# Fitting a helical minibinder to a YCII-related domain

The most distinctive residue at this site is a glycine in one of the target's strands. With no side chain, it leaves room for a binder's aromatic rings to lie against the backbone. The target is a YCII-related domain-containing protein from an unclassified Corynebacterium, and the design is an 84-residue minibinder.

Target sequence: MKTFLITYMYDTESSTIDQLRPPHRVFLAQLKEEGKLVGSGRLVEGTGAGNAIIILQLSENSTIADVENLLEDDPFCNHNAIDGRTIQVWDPTLKIWD

Starting binder: SWIDRLLGEFDNGDAESAQDLIRRSARFVRWLARTGHLTEDEADELLDQLAELAAEVAAQPFDADDVRDRLRAILEILERRATQ

Folding the sequences together gives this model.
């Protein structure tokens, strides 16, 4: 399995983000049902460099381009609600999930 | 692509939409620098380019095709750096 760390940056006072959050969570729930979502959530404290994290676990031959295509179904992305995102391949050497 | 969707927001030369996208792009530049995806010098150069675009838009009328093409070039740099 190959793990990806996605970070979103958006305006925390955006009414568009607030309106899109329910369908965004439906998108994440579908990924969870498909066994692709390890976890997701907002960054709420600290000197954080973003607003939300999504952790995906996909097949070993998956690429960053596959993640980009998958994220096109996220309402935050396909409604132009985020200001930017990063996608990194991550090696979770210590983890509590399989 | 999300870049294509962002750039479509000012296809009719709307100055306010162009200024908004320039401001959002500047936030993205600063965020990439803060997170180590751009050096300080790279971020300063991109911010200077965005400031030049903002001045061009403010001087109305402005060349929407030129502004869009220059913003696309900047956003494509940012997208590549965001995946390193």

The structures and binding outcomes here are all computational predictions, not experimental measurements.

The glycine in question is target Gly84, initially covered by binder Phe28 and Trp31 from helix 2. The binder's helix 1 runs past target Glu72, Asn78 and Asn80, while helix 4 meets target Ile64, Thr86 and Ile87. Each trial is made from, and compared with, the parent, meaning the best design so far.

## Trial 1: W2F

Binder Trp2, early in helix 1, only grazes target Glu72, Cys77, Asn80, Gly84 and Arg85. Phenylalanine ranks better, and W2F is carried forward. Phe2 settles against target Ile82, Gly84 and Arg85, and binder Arg34 picks up target Gly48. The smaller ring probably fits this patch more closely than the indole.

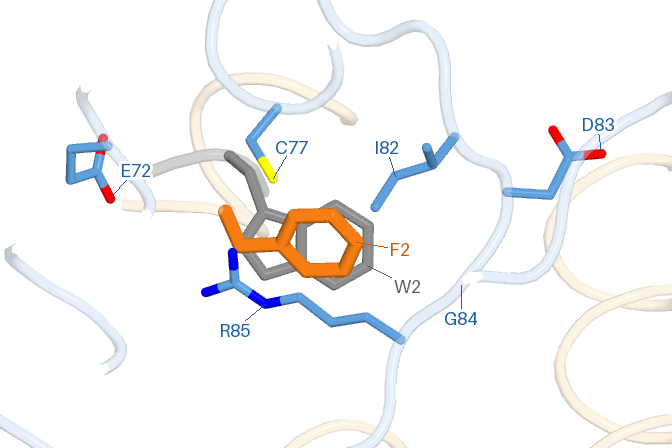
W2F beside target Ile82, Gly84 and Arg85, with the old side chain gray, the new one orange and target residues blue. In every panel, a dashed line is a polar contact in that particular model; the text counts only contacts that most of the models share.

## Trial 2: F28Q+L32V+E79R

In the binder's helix 2, Phe28 covers target Gly84 and Leu32 brushes target Thr86. In helix 4, binder Glu79 sits near the like-charged target Glu68. The combination ranks far lower and is dropped. No reliable bound arrangement emerges. Losing the ring over the glycine could matter, but the three mutations cannot be separated here.

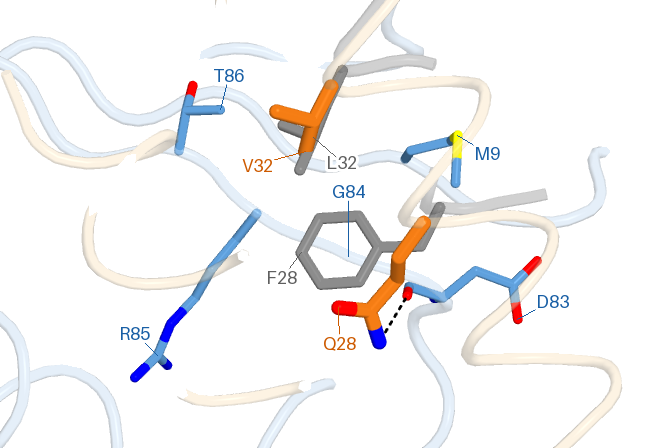
F28Q and L32V with target Met9 and Asp83 through Thr86.

## Trial 3: L32I

Binder Leu32, with its marginal contact to target Thr86, now changes alone. The result is a large predicted loss, so leucine stays. The variant cannot be placed with confidence, and so faint a contact does not explain that. A beta-branched side chain may disturb helix 2 or the binder's own packing.

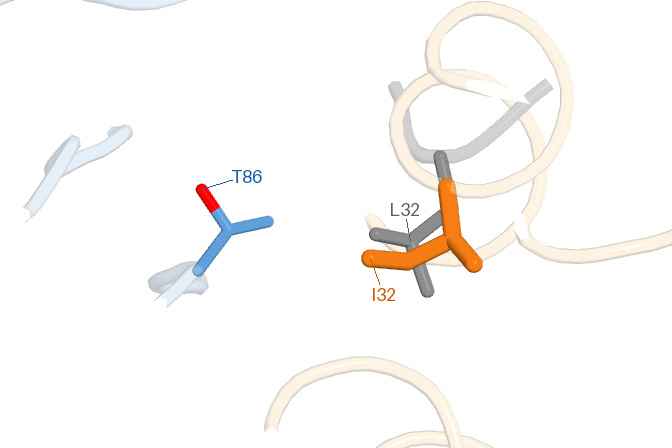
L32I next to target Thr86.

## Trial 4: R5L

Binder Arg5 in helix 1 forms a salt bridge with target Glu72, rests on Asn78 and makes a backbone hydrogen bond to Asn80. Leucine ranks worse and is not kept. Leu5 retains only the contact with target Asn78, suggesting that hydrophobic packing cannot replace the polar interactions here.

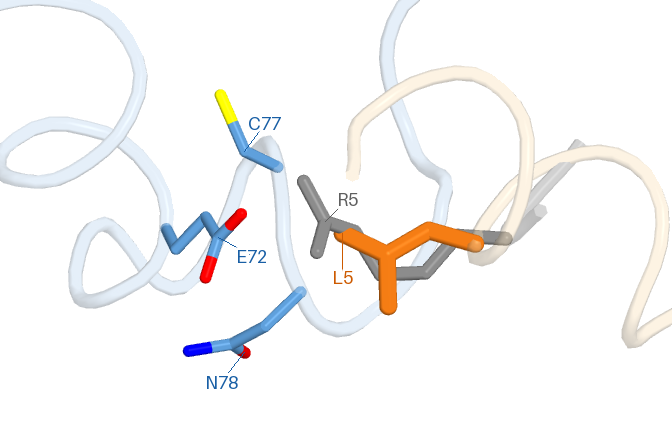
R5L facing target Glu72, Cys77 and Asn78.

## Trial 5: F2Q+A82V+T83N

Binder Phe2 lies on target Ile82, Gly84 and Arg85. In helix 4, binder Ala82 touches target Thr86 and pairs its backbone with that of Ile87, while binder Thr83 contacts target Ile64 and Ile87. This variant ranks far worse, and the parent stands. There is no dependable complex to inspect, perhaps because two separate contact patches are disturbed at once.

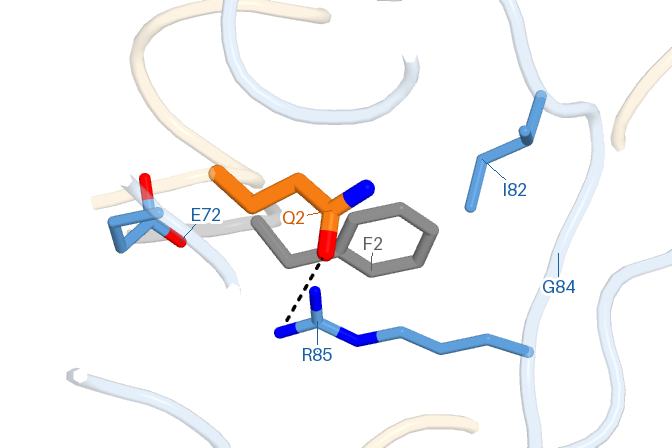
F2Q among target Glu72, Ile82, Gly84 and Arg85.

## Trial 6: F2W+E9D+A82V

Binder Phe2, over target Gly84, reverts to tryptophan. Binder Glu9, which hydrogen-bonds to target Asn80 from helix 1, is shortened, and binder Ala82 grows beside target Thr86. A large predicted loss follows, and nothing is kept. The binding mode is unresolved. The reversion undoes an earlier gain, aspartate may fall short of its partner, and valine may crowd the backbone pairing.

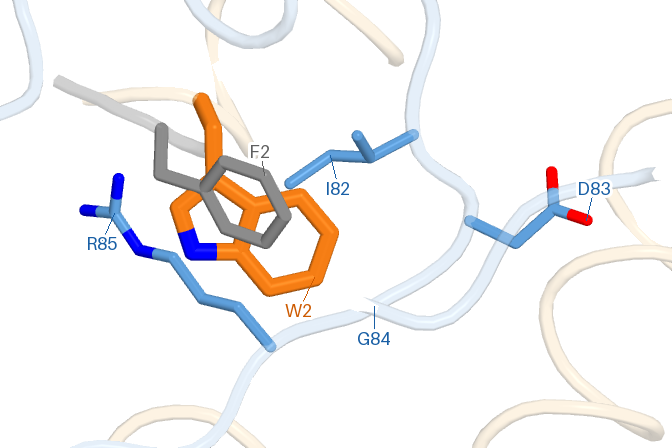
F2W against target Ile82 through Arg85.

## Trial 7: F2Y+L6E+R27Y

Binder Phe2 occupies the patch around target Gly84, and binder Leu6 skims target Asn80 and Ile82. From helix 2, binder Arg27 leans on target Met9 and forms a salt bridge with Asp83. The set ranks much lower and is discarded. No convincing complex is predicted. Removing a salt bridge while adding an acid could be costly against this acidic target.

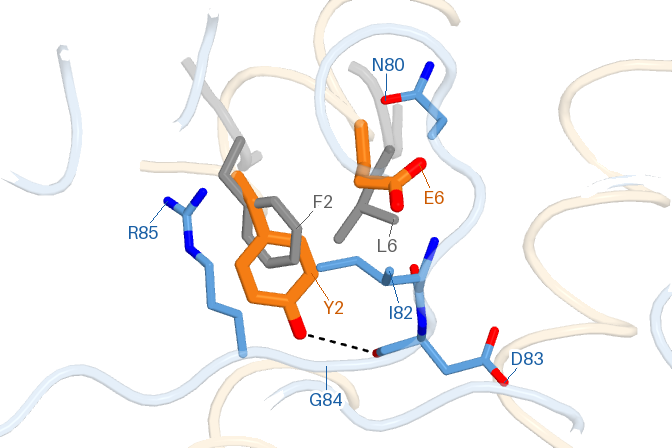
F2Y and L6E near target Asn80 and Ile82 through Arg85.

## Trial 8: R5M+E9L+L32V

Binder Arg5 pairs with target Glu72, binder Glu9 bonds to target Asn80, and binder Leu32 just reaches target Thr86. Changing all three gives a large predicted loss, leaving the parent in place. The binder's position is uncertain. Helix 1 gives up polar groups and position 32 again becomes beta-branched, and either could contribute.

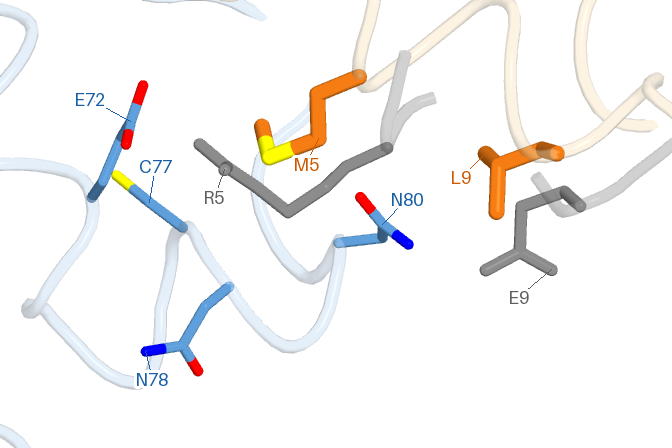
R5M and E9L with target Glu72, Cys77, Asn78 and Asn80.

## Trial 9: S1N+W31E+R34L

Binder Trp31 nestles among target Thr7, Met9, Ala49, Gly50, Gly84, Arg85 and Thr86, and hydrogen-bonds to the Gly48 backbone. Binder Arg34 also contacts target Gly48, while binder Ser1 grazes target Glu72. The variant ranks far worse and is set aside. It has no trustworthy placement. Losing the broad indole surface is the likeliest cause, although W31E is not tested alone.

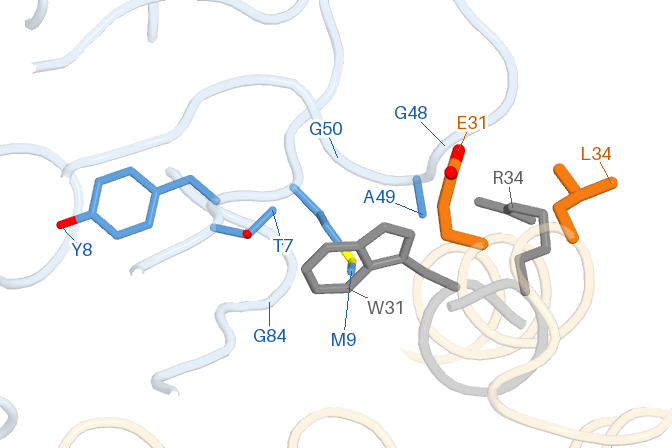
W31E and R34L near target Thr7, Met9, Gly48 through Gly50, and Gly84.

## Trial 10: Q84Y

The binder's last residue, Gln84, rests against target Gln88. Tyrosine brings a large predicted loss, so glutamine remains. Tyr84 makes only glancing contact with target Ile87 and Gln88. Elsewhere, binder Trp31 loses its hydrogen bond to target Gly48 and its packing with Ala49 and Gly50. The bulky terminal ring may shift how the whole binder sits.

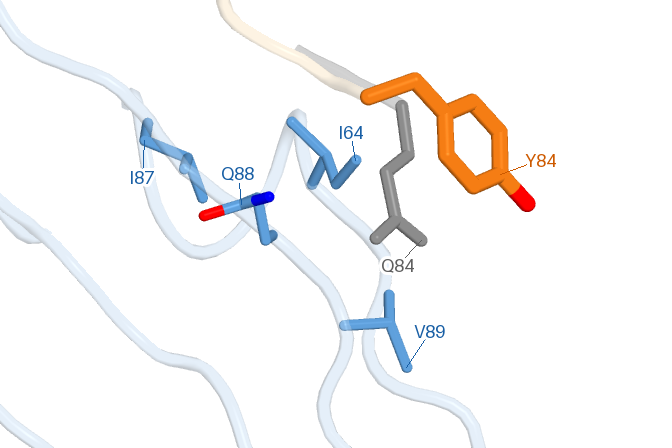
Q84Y beside target Ile64, Ile87, Gln88 and Val89.

## Trial 11: R24K

Binder Arg24 in helix 2 hydrogen-bonds to the backbones of target Asn80 and Ile82, and lies along Asp83 in a salt bridge. Lysine ranks far lower and is rejected. Lys24 keeps the target Asn80 bond and Asp83 packing but loses the Ile82 bond and the salt bridge, and binder Trp31 slips off target Ala49. Charge alone seems insufficient, probably because arginine's forked guanidinium spans acceptors that lysine's amine cannot.

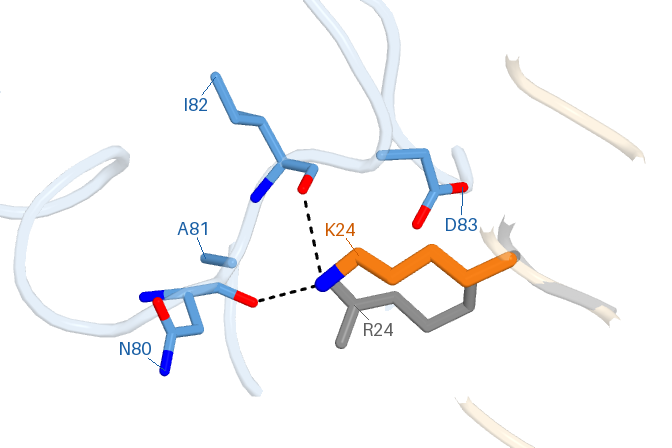
R24K alongside target Asn80 through Asp83.

## Trial 12: R24I

The same binder arginine, linking the target backbone to Asp83, becomes isoleucine. The predicted loss is large, and Arg24 stays. No reliable complex results. A short hydrophobic side chain offers neither hydrogen bonds nor charge, which fits the reading of the lysine trial.

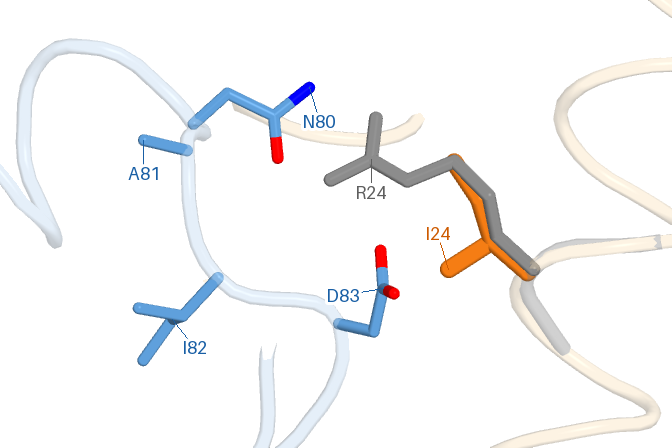
R24I, laid onto the parent's pose, with target Asn80 through Asp83.

## Trial 13: F2R+L6Q+E79R

Binder Phe2 covers target Ile82, Gly84 and Arg85, binder Leu6 lightly meets target Asn80 and Ile82, and binder Glu79 still faces target Glu68. Together the mutations rank higher, and all three enter the parent.

Arg79 now forms a salt bridge with target Glu68. Arg2 lies against target Ile82 and bonds to its backbone, though close to the positive Arg85, and Gln6 hardly reaches target Asn80. Binder Phe28 adds target Asp83 and Arg85, while binder Trp31 loses Gly84. Turning repulsion into attraction plausibly helps, but E79R is not isolated, and it does not rescue trial 2.

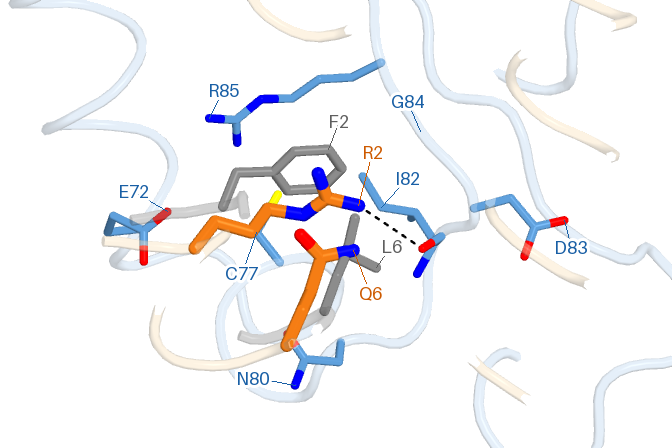
F2R and L6Q near target Asn80, Ile82, Gly84 and Arg85.

## Trial 14: R5H

Binder Arg5 still holds its salt bridge to target Glu72 and its contacts with Asn78 and Asn80. Histidine yields a predicted gain and is adopted. His5 hydrogen-bonds to target Glu72 and stays against Asn78. Binder Arg2 gains target Cys77, and binder Gln6 and Arg24 both pack against target Asn80. Given the leucine result, a polar link to Glu72 seems to matter, and a more compact partner may let helix 1 sit closer.

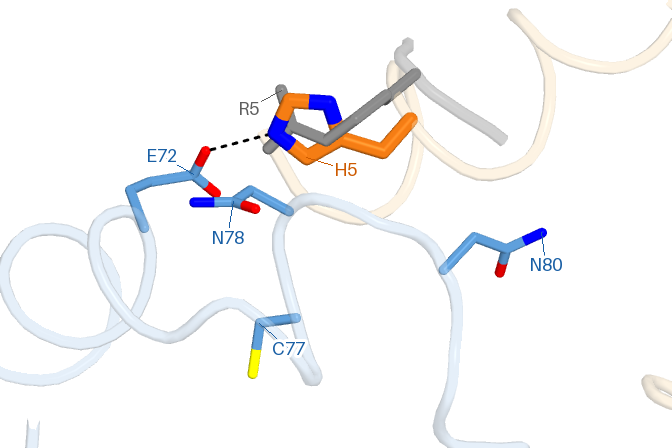
R5H facing target Glu72, Cys77, Asn78 and Asn80.

## Trial 15: S1G

Ser1, at the binder's amino terminus, has only a faint contact with target Glu72. Glycine ranks lower, so serine is retained. The faint contact persists, but binder Arg2 loses target Cys77. Extra flexibility may loosen the start of helix 1.

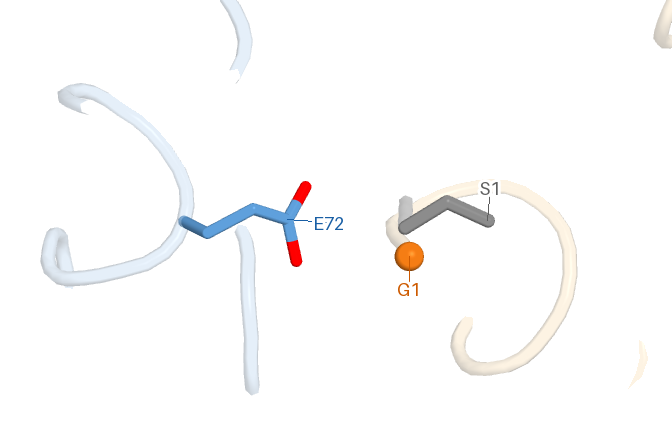
S1G next to target Glu72.

## Trial 16: H5S+Q6E+F28N

Binder His5 engages target Glu72 and Asn78, binder Gln6 touches target Asn80, and binder Phe28 covers target Asp83 and Gly84. The result is a predicted loss, and the parent is unchanged. Ser5 bonds to target Asn80 instead, and Glu6 still touches that residue. Asn28 contacts target Asp83 and bonds to its backbone but leaves Gly84, while binder Arg2 loses its packing with target Ile82. The new hydrogen bonds apparently do not repay what is given up.

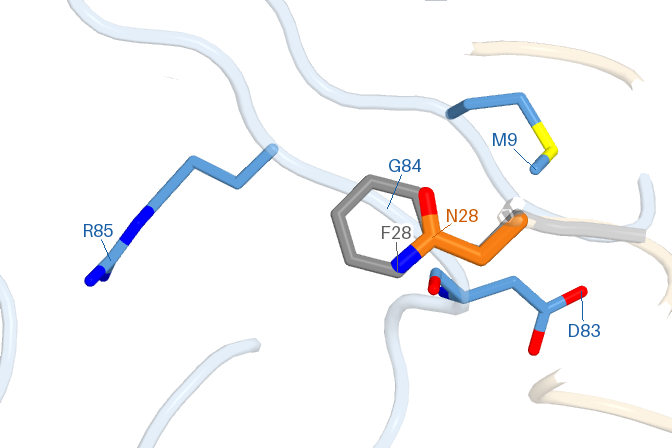
F28N over target Met9, Asp83, Gly84 and Arg85.

## Trial 17: R2F+I3T+Q19M

Binder Arg2 makes a backbone hydrogen bond to target Glu72 and contacts Cys77, Ile82 and the like-charged Arg85. Binder Ile3 in helix 1 and Gln19 in helix 2 have no lasting target contact. This set ranks better and becomes the parent.

Phe2 keeps the backbone bond and covers target Ile82, Gly84 and Arg85, while Thr3 and Met19 stay off the interface. Binder Ser1 gains a backbone bond to target Glu72, His5 reaches target Cys77, and His37 reaches target Gln88. Binder Gln6 and Arg24 give up packing around target Asn80, and Arg24 also at Asp83. Restoring the ring and relieving repulsion probably help, though the other mutations may act indirectly.

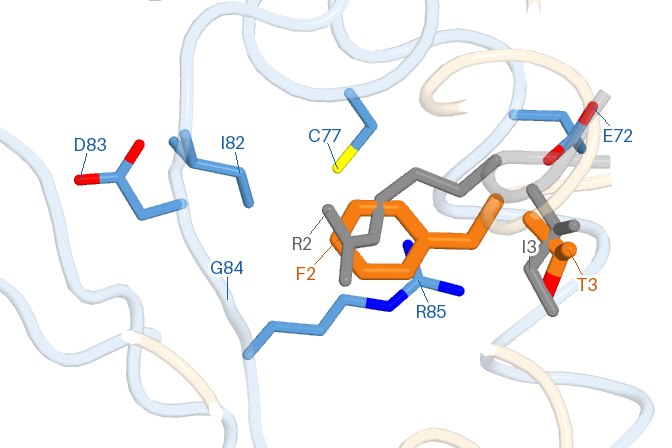
R2F and I3T with target Glu72, Cys77 and Ile82 through Arg85.

## Trial 18: R34K

Binder Arg34, late in helix 2, now only brushes target Gly48. Lysine ranks about the same, and the parent keeps arginine. Lys34 packs against that glycine, so either long, positive side chain appears to suit this edge.

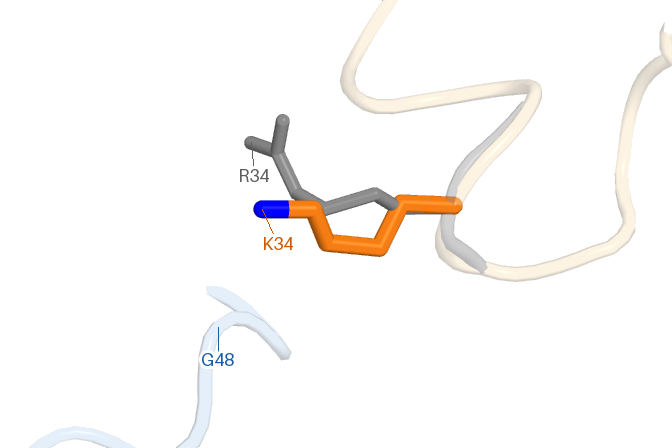
R34K beside target Gly48.

## Trial 19: S1Q+R24Y+L32M

Binder Ser1 bonds through its backbone to target Glu72, binder Arg24 ties together target Asn80, Ile82 and Asp83, and binder Leu32 skims target Thr86. The variant ranks far worse and is not carried forward. Its bound geometry is unresolved. Earlier single mutations make the loss of Arg24 the leading suspect, without clearing the other two.

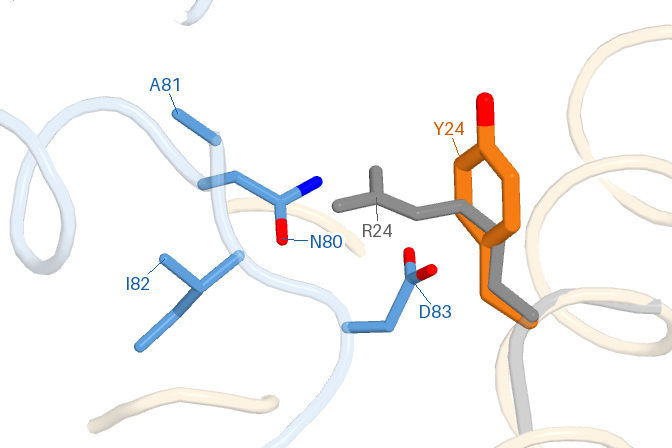
R24Y, laid onto the parent's pose, with target Asn80 through Asp83.

## The resulting design

The best design comes from trial 17. It carries W2F+I3T+R5H+L6Q+Q19M+E79R, ranks far better than the start and has a confidently predicted interface.

Final binder: SFTDHQLGEFDNGDAESAMDLIRRSARFVRWLARTGHLTEDEADELLDQLAELAAEVAAQPFDADDVRDRLRAILEILRRRATQ

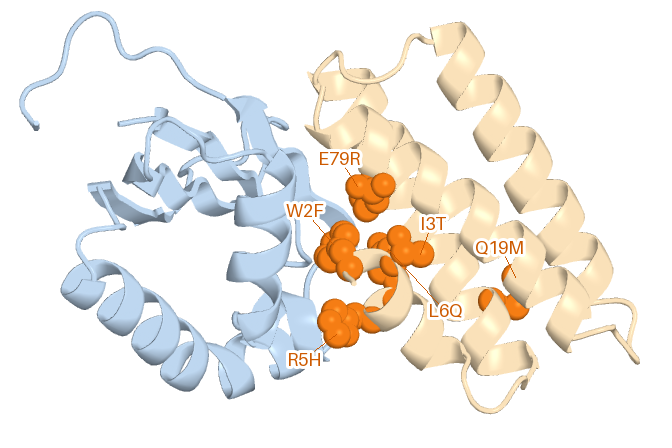
The whole final complex, with the target pale blue, the binder pale orange and side chains that differ from the start as orange spheres.

## What this target wants from a binder

The predictions favor aromatic cover around target Gly84: phenylalanine at binder positions 2 and 28, and Trp31 reaching across the strands to the target's Gly48 loop. Position 2 prefers phenylalanine to tryptophan, though arginine is tolerated in one combination. Support for Phe28 and Trp31 comes only from contacts and combined mutations.

Around that center, the predictions favor well-placed polar groups. Binder position 24 needs arginine to join the target backbone and Asp83. Position 5 does best with histidine bonding to target Glu72. The best design also sets binder Glu9 against target Asn80, Arg27 against target Asp83 and Arg79 against target Glu68, with the binder's small Ala82 and Thr83 close to target Ile87.

The predictions argue against replacing binder Arg24, even with lysine, and against beta branching at position 32, leucine at 5, glycine at 1 or tyrosine at 84. Residues with little target contact deserve care too, since changing them can unsettle the modelled interface elsewhere.